# Side-chain swaps in a minibinder against an Azospirillum ribbon-helix-helix protein

The target was a ribbon-helix-helix domain-containing protein from Azospirillum cavernae. Its site consisted mostly of helices, with a short stretch of strand and neighbouring loops.

Target sequence: MQPPESPVICRNLKINGRRTSLRMEQDMWDALNHVAALQGVAPAALVSEVDLQRGEASTTGALRVYLLRYYREALCRVMEMEEVRDEFPRLAPAPDYVTVQ

Starting binder, 71 residues long: MSKKELIKELIKLIKRMKKGYKAFKKLIEELDDDDEEKEELEYDMDGDDKVWEYVEEFIKEVEELMEEEEE

Predicted starting complex, target first:
């Protein structure tokens, strides 16, 4: 009997000059790609920024926090808007994406 | 797309991420305790529950505000 396929998707990325394996569920890969596109950067560049600021957290853990905070901040911005267009707001990276305790 | 529709779409995205996160945690819990991958995956998820609490409390507040604005 073969084991069931894992929902975890492993990809190697070049991050800050190093090859790094990221293992995440599909929805995390989708979020990474979506947020990177909103910021106008490559997904690997976004991960590189998060990795530089990760401190004691793993790269994947810091990325998950960043993406969740990004969507929360986007929601805050939409709540404050008087007019809405068909686009999600573009946000700068949150300054404390690796400091949630 | 209206403001309310965009808010609902953002909330749907976040809730979809939570569903995937829960399924992923369940998969990790089913691994053998001496599995090297299990320990690494648990490290990757350390602290995530606190982040999810933070985000979900905010979503709950937003959903309550949207209900108050409906006529």
């Amino acid at each position: 009997m073969q084991p069931p396929e894992s929902p975890v998707i492993c990809r190697n990325l070049k991050i800050n000059g190093r090859r790094t394996s990221l293992r995440m569920e599909q929805d995390m890969w989708d979020a990474l790609n979506h947020v990177a596109a909103l910021q106008g950067v490559a997904p690997a560049a976004l991960v590189s920024e998060v990795d530089l600021q990760r401190g004691e957290a793993s790269t994947t853990g810091a990325l998950r926090v960043y993406l969740l905070r990004y969507y929360r901040e986007a929601l805050c911005r939409v709540m404050e808007m008087e007019e809405v267009r068909d686009e999600f707001p573009r946000l700068a990276p949150a300054p404390d994406y690796v400091t949630v305790q | 797309m209206s403001k309310k529709e965009l808010i609902k779409e953002l909330i749907k995205l976040i809730k979809r991420m939570k569903k995937g996160y829960k399924a992923f945690k369940k998969l990790i819990e089913e691994l053998d305790d001496d599995d090297e991958e299990k320990e690494e995956l648990e490290y990757d998820m350390d602290g995530d529950d606190k982040v999810w609490e933070y985000v979900e409390e905010f979503i709950k507040e937003v959903e309550e505000l949207m209900e108050e604005e409906e006529e």

Binder helix 1 ran from target V78 and M79 past target Y71 toward target V8. Helix 2 ran back from target R23 across target S58, R64 and L75. Below, target residues are marked as such, and all others belong to the binder.

All structures and outcomes came from computation, and none was measured experimentally. Each design was made from, and compared with, the best design so far. Swaps were carried forward only where noted.

## Design 1: D to G at position 44

D to G at position 44 counted as a predicted downgrade to binding. D44 had hydrogen-bonded to target S58 and rested against target T60. Glycine offered only a backbone hydrogen bond to target R64, which apparently did not replace them.

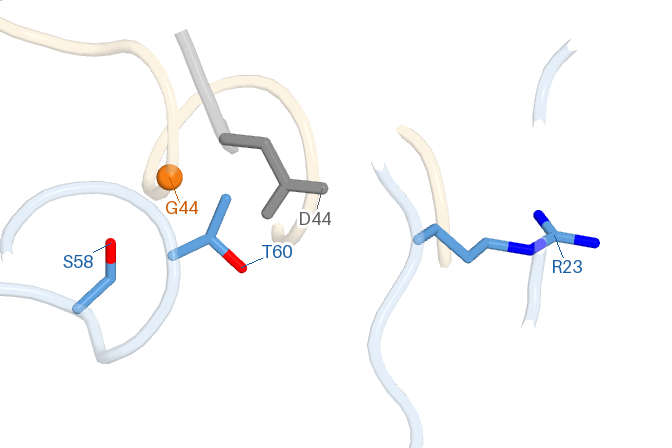
D to G at position 44, with the old side chain gray, the new residue orange, and target R23, S58 and T60 blue. These views use one predicted model apiece and draw its polar contacts as dashes; the description keeps to bonds found in a majority of the models.

## Design 2: L to D at position 41

L to D at position 41 yielded a far looser predicted binder. L41 had lain against target R23, whereas the variant could not be placed reliably. An acid near arginine can look attractive, but leucine's nonpolar bulk may have mattered more.

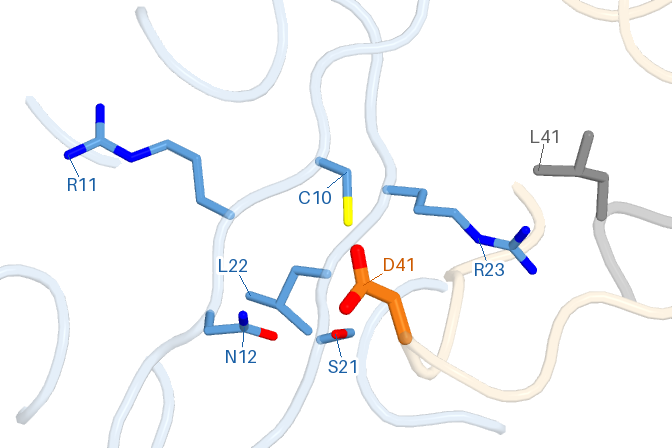
L to D at position 41, with the variant laid onto the earlier pose near target S21, L22 and R23.

## Design 3: M to L at position 45

After M to L at position 45, the binder showed a gain in predicted affinity. M45 had only grazed target R64, while L45 made a backbone hydrogen bond to it. Leucine's side chain cannot form that bond, so it perhaps helped by seating the helix better. The swap was kept.

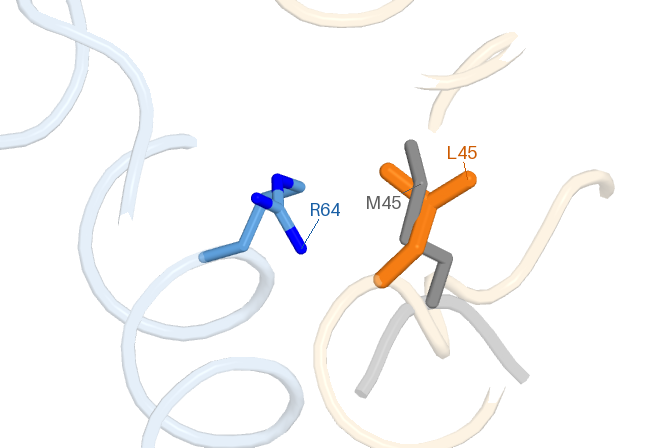
M to L at position 45, beside target R64.

## Design 4: Y to W at position 54

The binder was changed by Y to W at position 54, with essentially no net effect on computed binding. Y54 had touched and hydrogen-bonded to target R72. Tryptophan lost the bond but lay against target R69 as well as R72, plausibly an even trade.

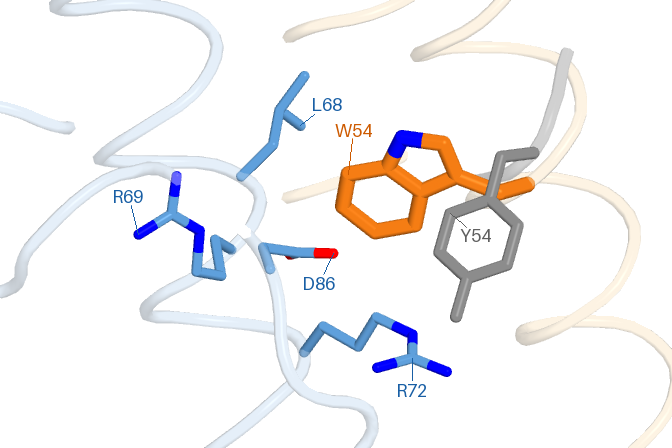
Y to W at position 54, with target L68, R69, R72 and D86.

## Design 5: K to L at position 3

K to L at position 3 amounted to a large downgrade in modelled binding. K3 had hydrogen-bonded to the backbone of target M79 and M81. Leucine touched target V78, M81, E83 and V84, but its side chain could donate no hydrogen bond. The exposed backbone at this helix end probably favored a positive donor.

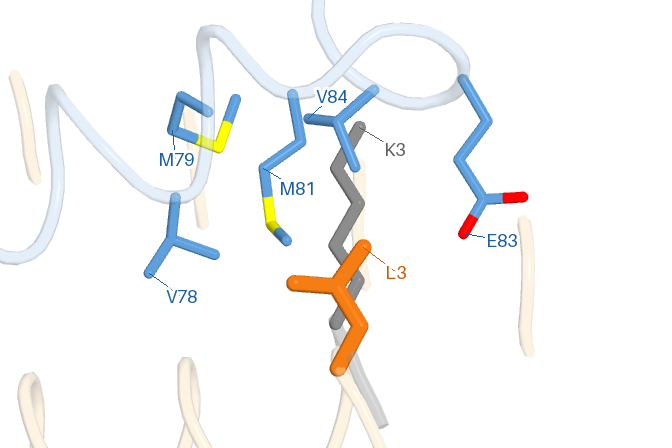
K to L at position 3, with target V78, M79, M81, E83 and V84.

## Design 6: F to L at position 58

F to L at position 58 gave a binder predicted to hold more loosely. F58 had covered target R72, L75 and C76. The smaller leucine no longer reached target C76, and Y54 lost its hydrogen bond to target R72, suggesting that the ring filled this surface better.

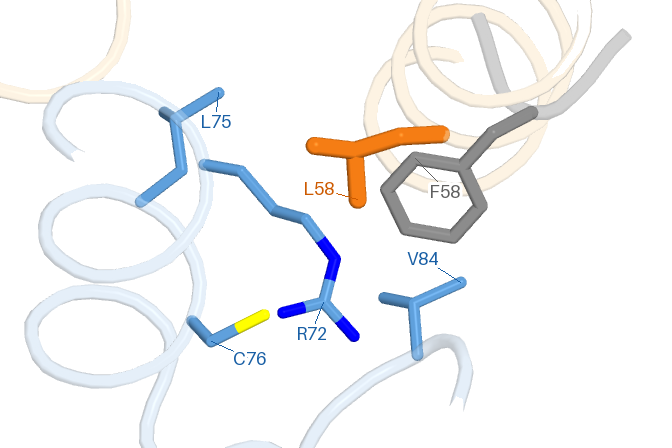
F to L at position 58, with target R72, L75 and C76.

## Design 7: L to W at position 10

After L to W at position 10, predicted affinity was about level with the best design so far. Both residues met target A74 and L75. Tryptophan exchanged target F88 for target H34 and Y71, while L6 slipped off target V78. There seemed to be room for bulk but little reward.

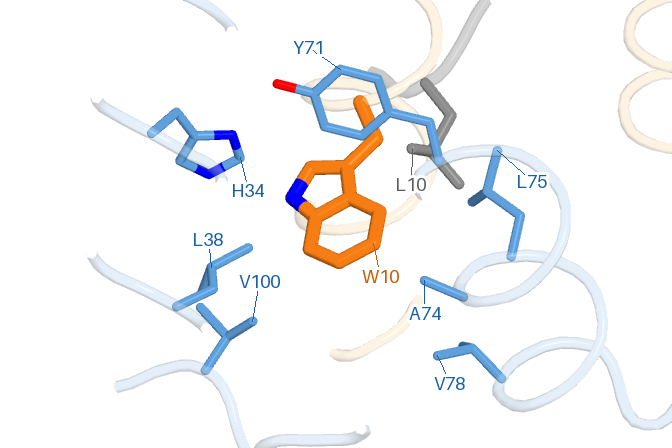
L to W at position 10, with target H34, Y71, A74 and L75.

## Design 8: Y to M at position 43

The swap was Y to M at position 43, and what followed was impaired computed binding. Y43 had lain on target A57 and S58 and hydrogen-bonded to the backbone of target E56 and S58. Methionine merely brushed target S58, so the ring and hydroxyl probably secured this loop.

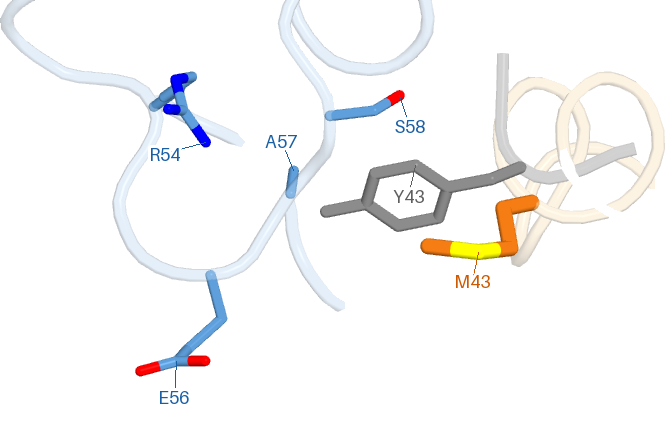
Y to M at position 43, with target E56, A57 and S58.

## Design 9: Y to E at position 54

Y to E at position 54 registered as a predicted upgrade to binding. Tyrosine's contacts with target R72 gave way to a salt bridge with target R69. L45 and D48 also settled against target R64, although helix 1 shed some packing. Negative charge appeared to suit this arginine-rich stretch, and E54 was carried forward.

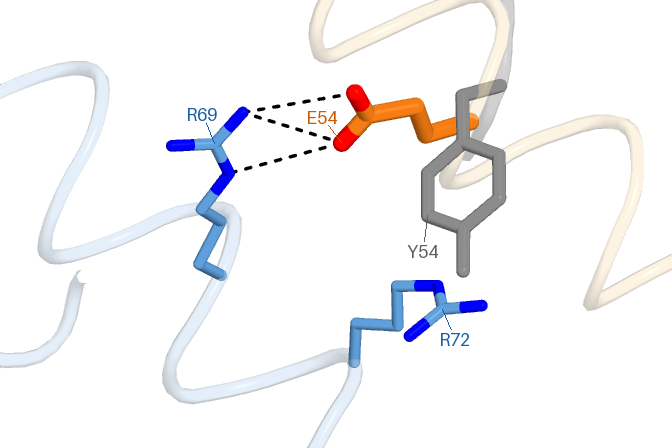
Y to E at position 54, with target R69 and R72.

## Design 10: G to I at position 20 and Y to R at position 43

G to I at position 20 and Y to R at position 43, applied together, yielded a far looser modelled binder. G20 had sat just within reach of target E25 and D27, and Y43 had held target E56 and S58. No dependable bound arrangement emerged. Crowding by isoleucine and loss of the tyrosine were both plausible causes, and they could not be separated.

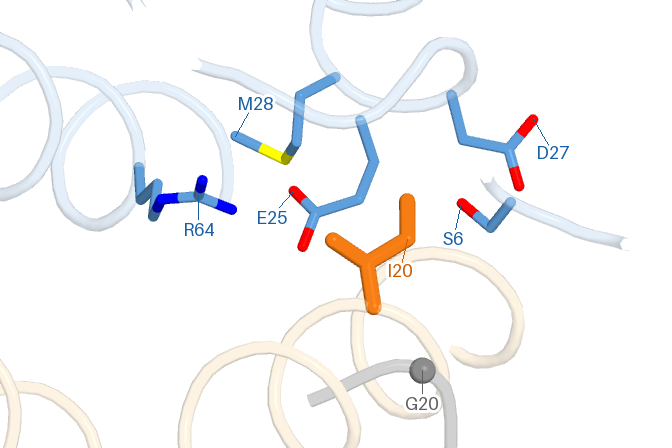
G to I at position 20, with target E25, D27 and M28.

## Design 11: D to S at position 44

After D to S at position 44, the binder showed a loss in expected affinity. Serine stayed against target T60 but dropped the hydrogen bond to target S58. The salt bridges from E40 to target R23 and from E54 to target R69 also disappeared, so the cost may have extended along the helix.

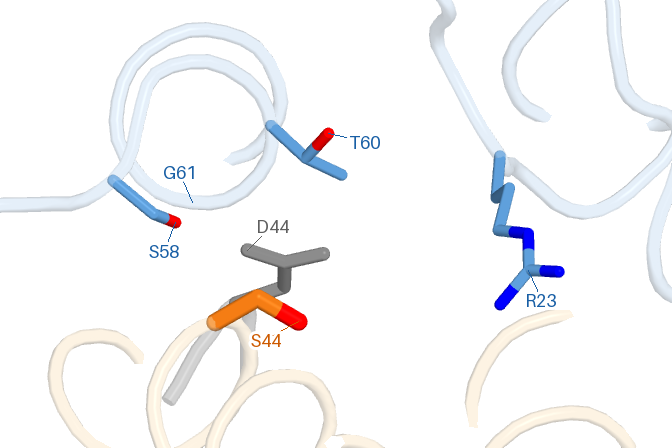
D to S at position 44, with target R23, S58, T60 and G61.

## Design 12: F to K at position 24

The binder was changed by F to K at position 24, and predicted binding suffered. F24 had rested on target V8 and E25. Lysine kept target V8 and hydrogen-bonded to the backbone of target R23, but brought positive charge close to target R64. Repulsion and lost aromatic packing likely outweighed the new bond.

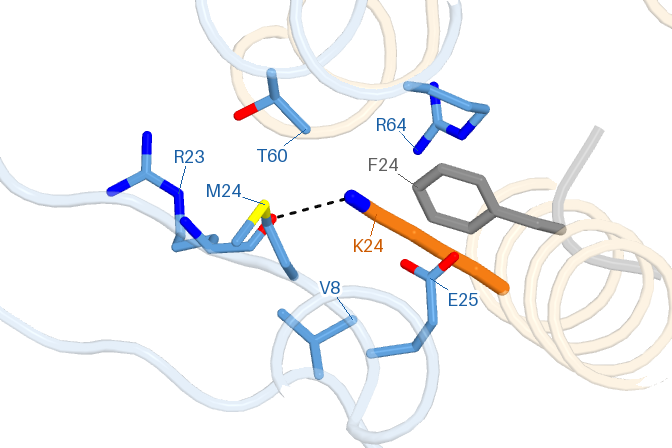
F to K at position 24, with target V8, R23, E25 and R64.

## Design 13: L to E at position 27 and D to S at position 44

L to E at position 27 with D to S at position 44 was roughly neutral for computed binding. E27 touched target P7 as leucine had, and S44 again lacked the hydrogen bond to target S58. Because S44 alone had been unfavorable, E27 may have compensated, though its contact did not show how. Neither swap was kept.

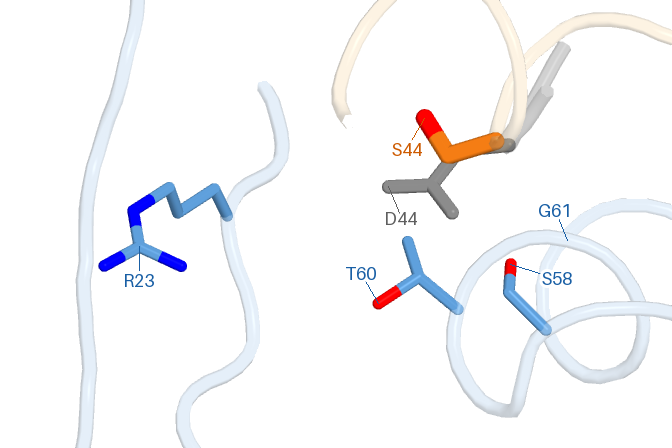
D to S at position 44 in the paired design, with target R23, S58, T60 and G61.

## Design 14: K to R at position 3 and I to L at position 14

K to R at position 3 and I to L at position 14 yielded a tighter predicted binder. In the preceding best model, K3 had touched target V78 and formed a salt bridge with target E80. R3 instead hydrogen-bonded to the backbone of target V78, M79 and M81 and leaned on target V84. L14 met target Y71 as isoleucine had. Arginine's broad donor group plausibly suited the helix end, but neither swap was tested alone. Both were kept.

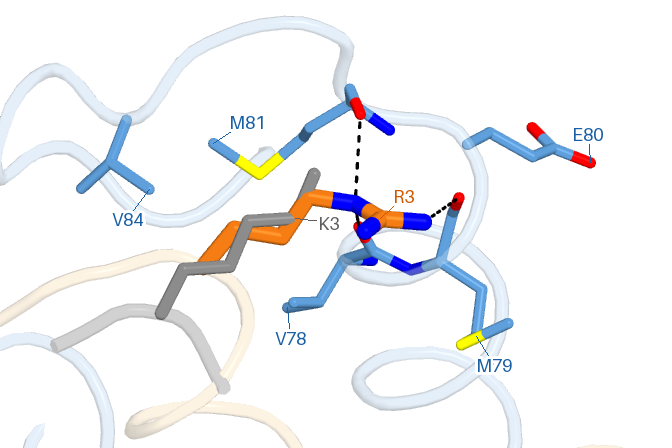
K to R at position 3, with target V78, M79, E80, M81 and V84.

## Design 15: D to Y at position 48 and E to K at position 54

After D to Y at position 48 and E to K at position 54, modelled affinity fell sharply. Y48 spread over target R64, V65 and L68 but gave up the salt bridge to target R64. K54 lost the bridge to target R69 and found no lasting partner. Added packing apparently could not replace the charge pairs, though each swap's share was unknown.

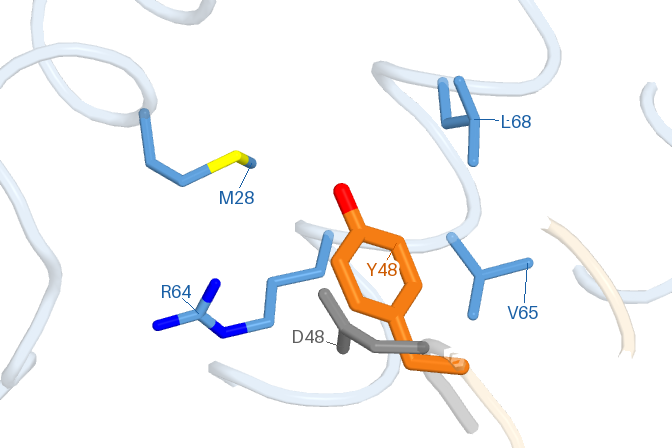
D to Y at position 48, with target M28, R64, V65 and L68.

## Design 16: L to D at position 41

L to D at position 41, now in the updated binder, counted as a large predicted downgrade. Aspartate left target R23 and only skimmed target S58. E37 also lost its salt bridge to target R23, and Y43 its hydrogen bond to target E56. Leucine seemed to support the polar contacts around it.

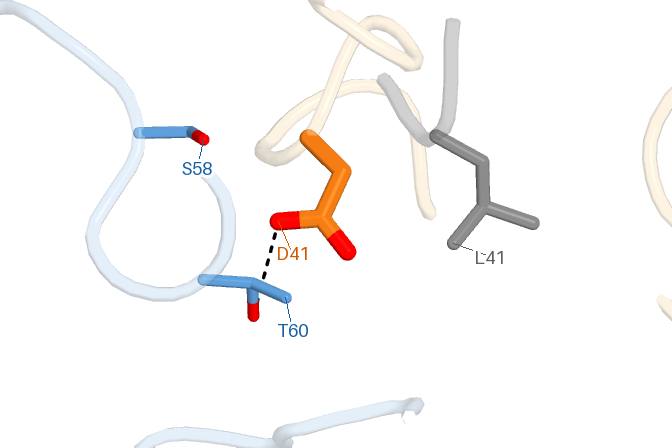
L to D at position 41, with the old binder laid onto the new pose near target S58 and T60.

## Design 17: D to W at position 44

D to W at position 44 produced a binder expected to be far looser. D44 had fitted against target S58 and T60, but the variant's placement was uncertain. The large indole was probably too bulky for this polar spot.

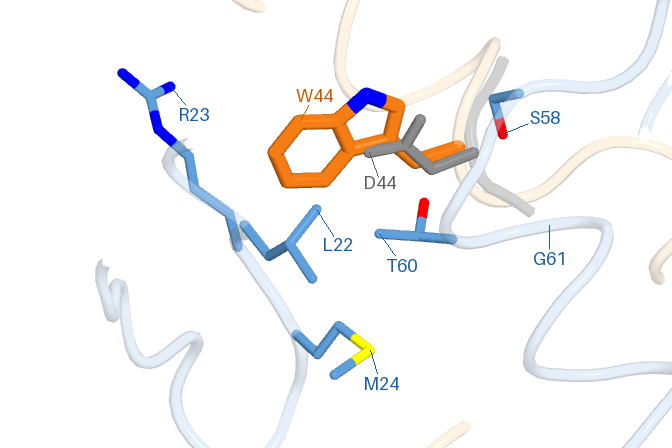
D to W at position 44, with target R23, S58, T60 and G61.

## Design 18: E to P at position 9 and E to N at position 40

After E to P at position 9 and E to N at position 40, the binder lost predicted affinity. Position 9 had no consistent target contact before or after, while N40 replaced a salt bridge to target R23 with marginal contact. R3 also lost hydrogen bonds to target V78 and M81. Proline may have disturbed helix 1, but the missing charge could equally have contributed.

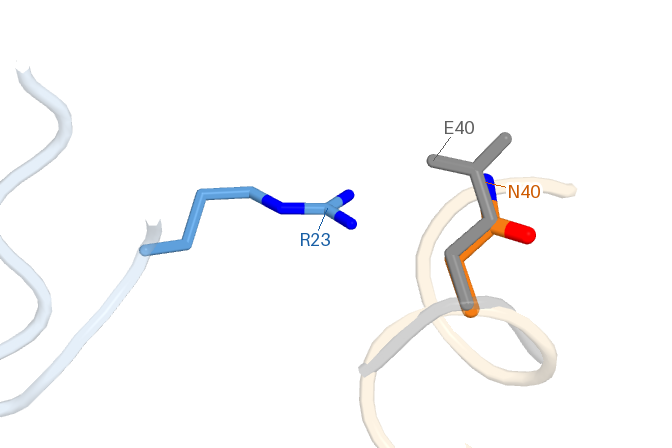
E to N at position 40, beside target R23.

## Design 19: Y to L at position 21 and D to S at position 48

The binder was changed by Y to L at position 21 and D to S at position 48, and severe impairment of computed binding followed. Position 21 remained at the fringe of target E25 and R64. S48 lost aspartate's salt bridge and packing with target R64, and L45 also came away from it. This suggested a need for the acid, although no design isolated that swap.

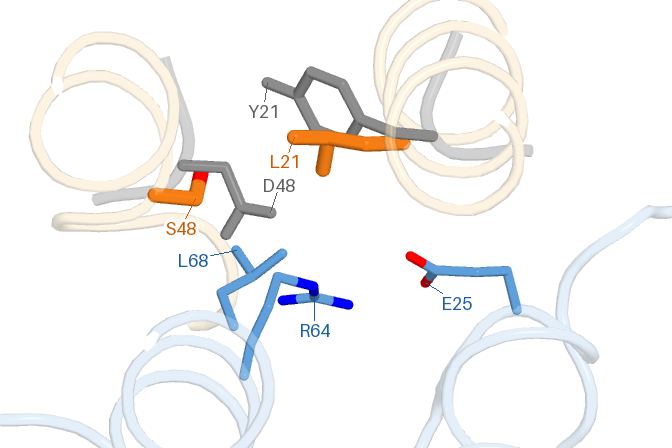
D to S at position 48 and Y to L at position 21, with target E25, R64 and L68.

## The final design

Design 14 was the best overall. It carried K to R at position 3, I to L at position 14, M to L at position 45 and Y to E at position 54. Its predicted binding was far better than the starting binder's, and its interface was modelled with confidence.

Final sequence: MSRKELIKELIKLLKRMKKGYKAFKKLIEELDDDDEEKEELEYDLDGDDKVWEEVEEFIKEVEELMEEEEE

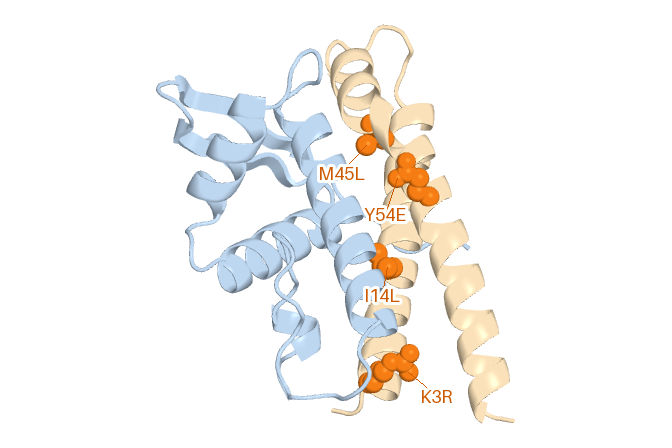
The whole final complex, with the target pale blue, the binder pale orange, and side chains that differ from the start as orange spheres.

## What the predictions favored

The predictions favored acids along helix 2 facing the target's arginines: E37 and E40 at target R23, D48 at target R64, and E54 at target R69. Among these, only E54 was tested alone. Leucines at positions 41 and 45 added nonpolar contact with target R23 and R64, while Y43 and D44 supplied hydrogen bonds to the loop around target S58.

Aromatic rings were preferred over the replacements tried at positions 24 and 58. F58 joined I7, L10, I11 and V62 around target L75, and L13, L14 and M17 covered target Y71. Position 3 did best with a long, positive hydrogen-bond donor reaching the target backbone.

The changes to avoid, by these predictions, were aspartate at 41, leucine at 3, lysine at 24, loss of the tyrosine at 43, and glycine, tryptophan or an uncompensated serine at 44. Paired swaps that removed acids at 40, 48 or 54 also fared badly, including one that put proline in a helix. Tryptophan at 10 or 54 brought no gain, so matching charges and hydrogen bonds appeared more useful here than adding bulk.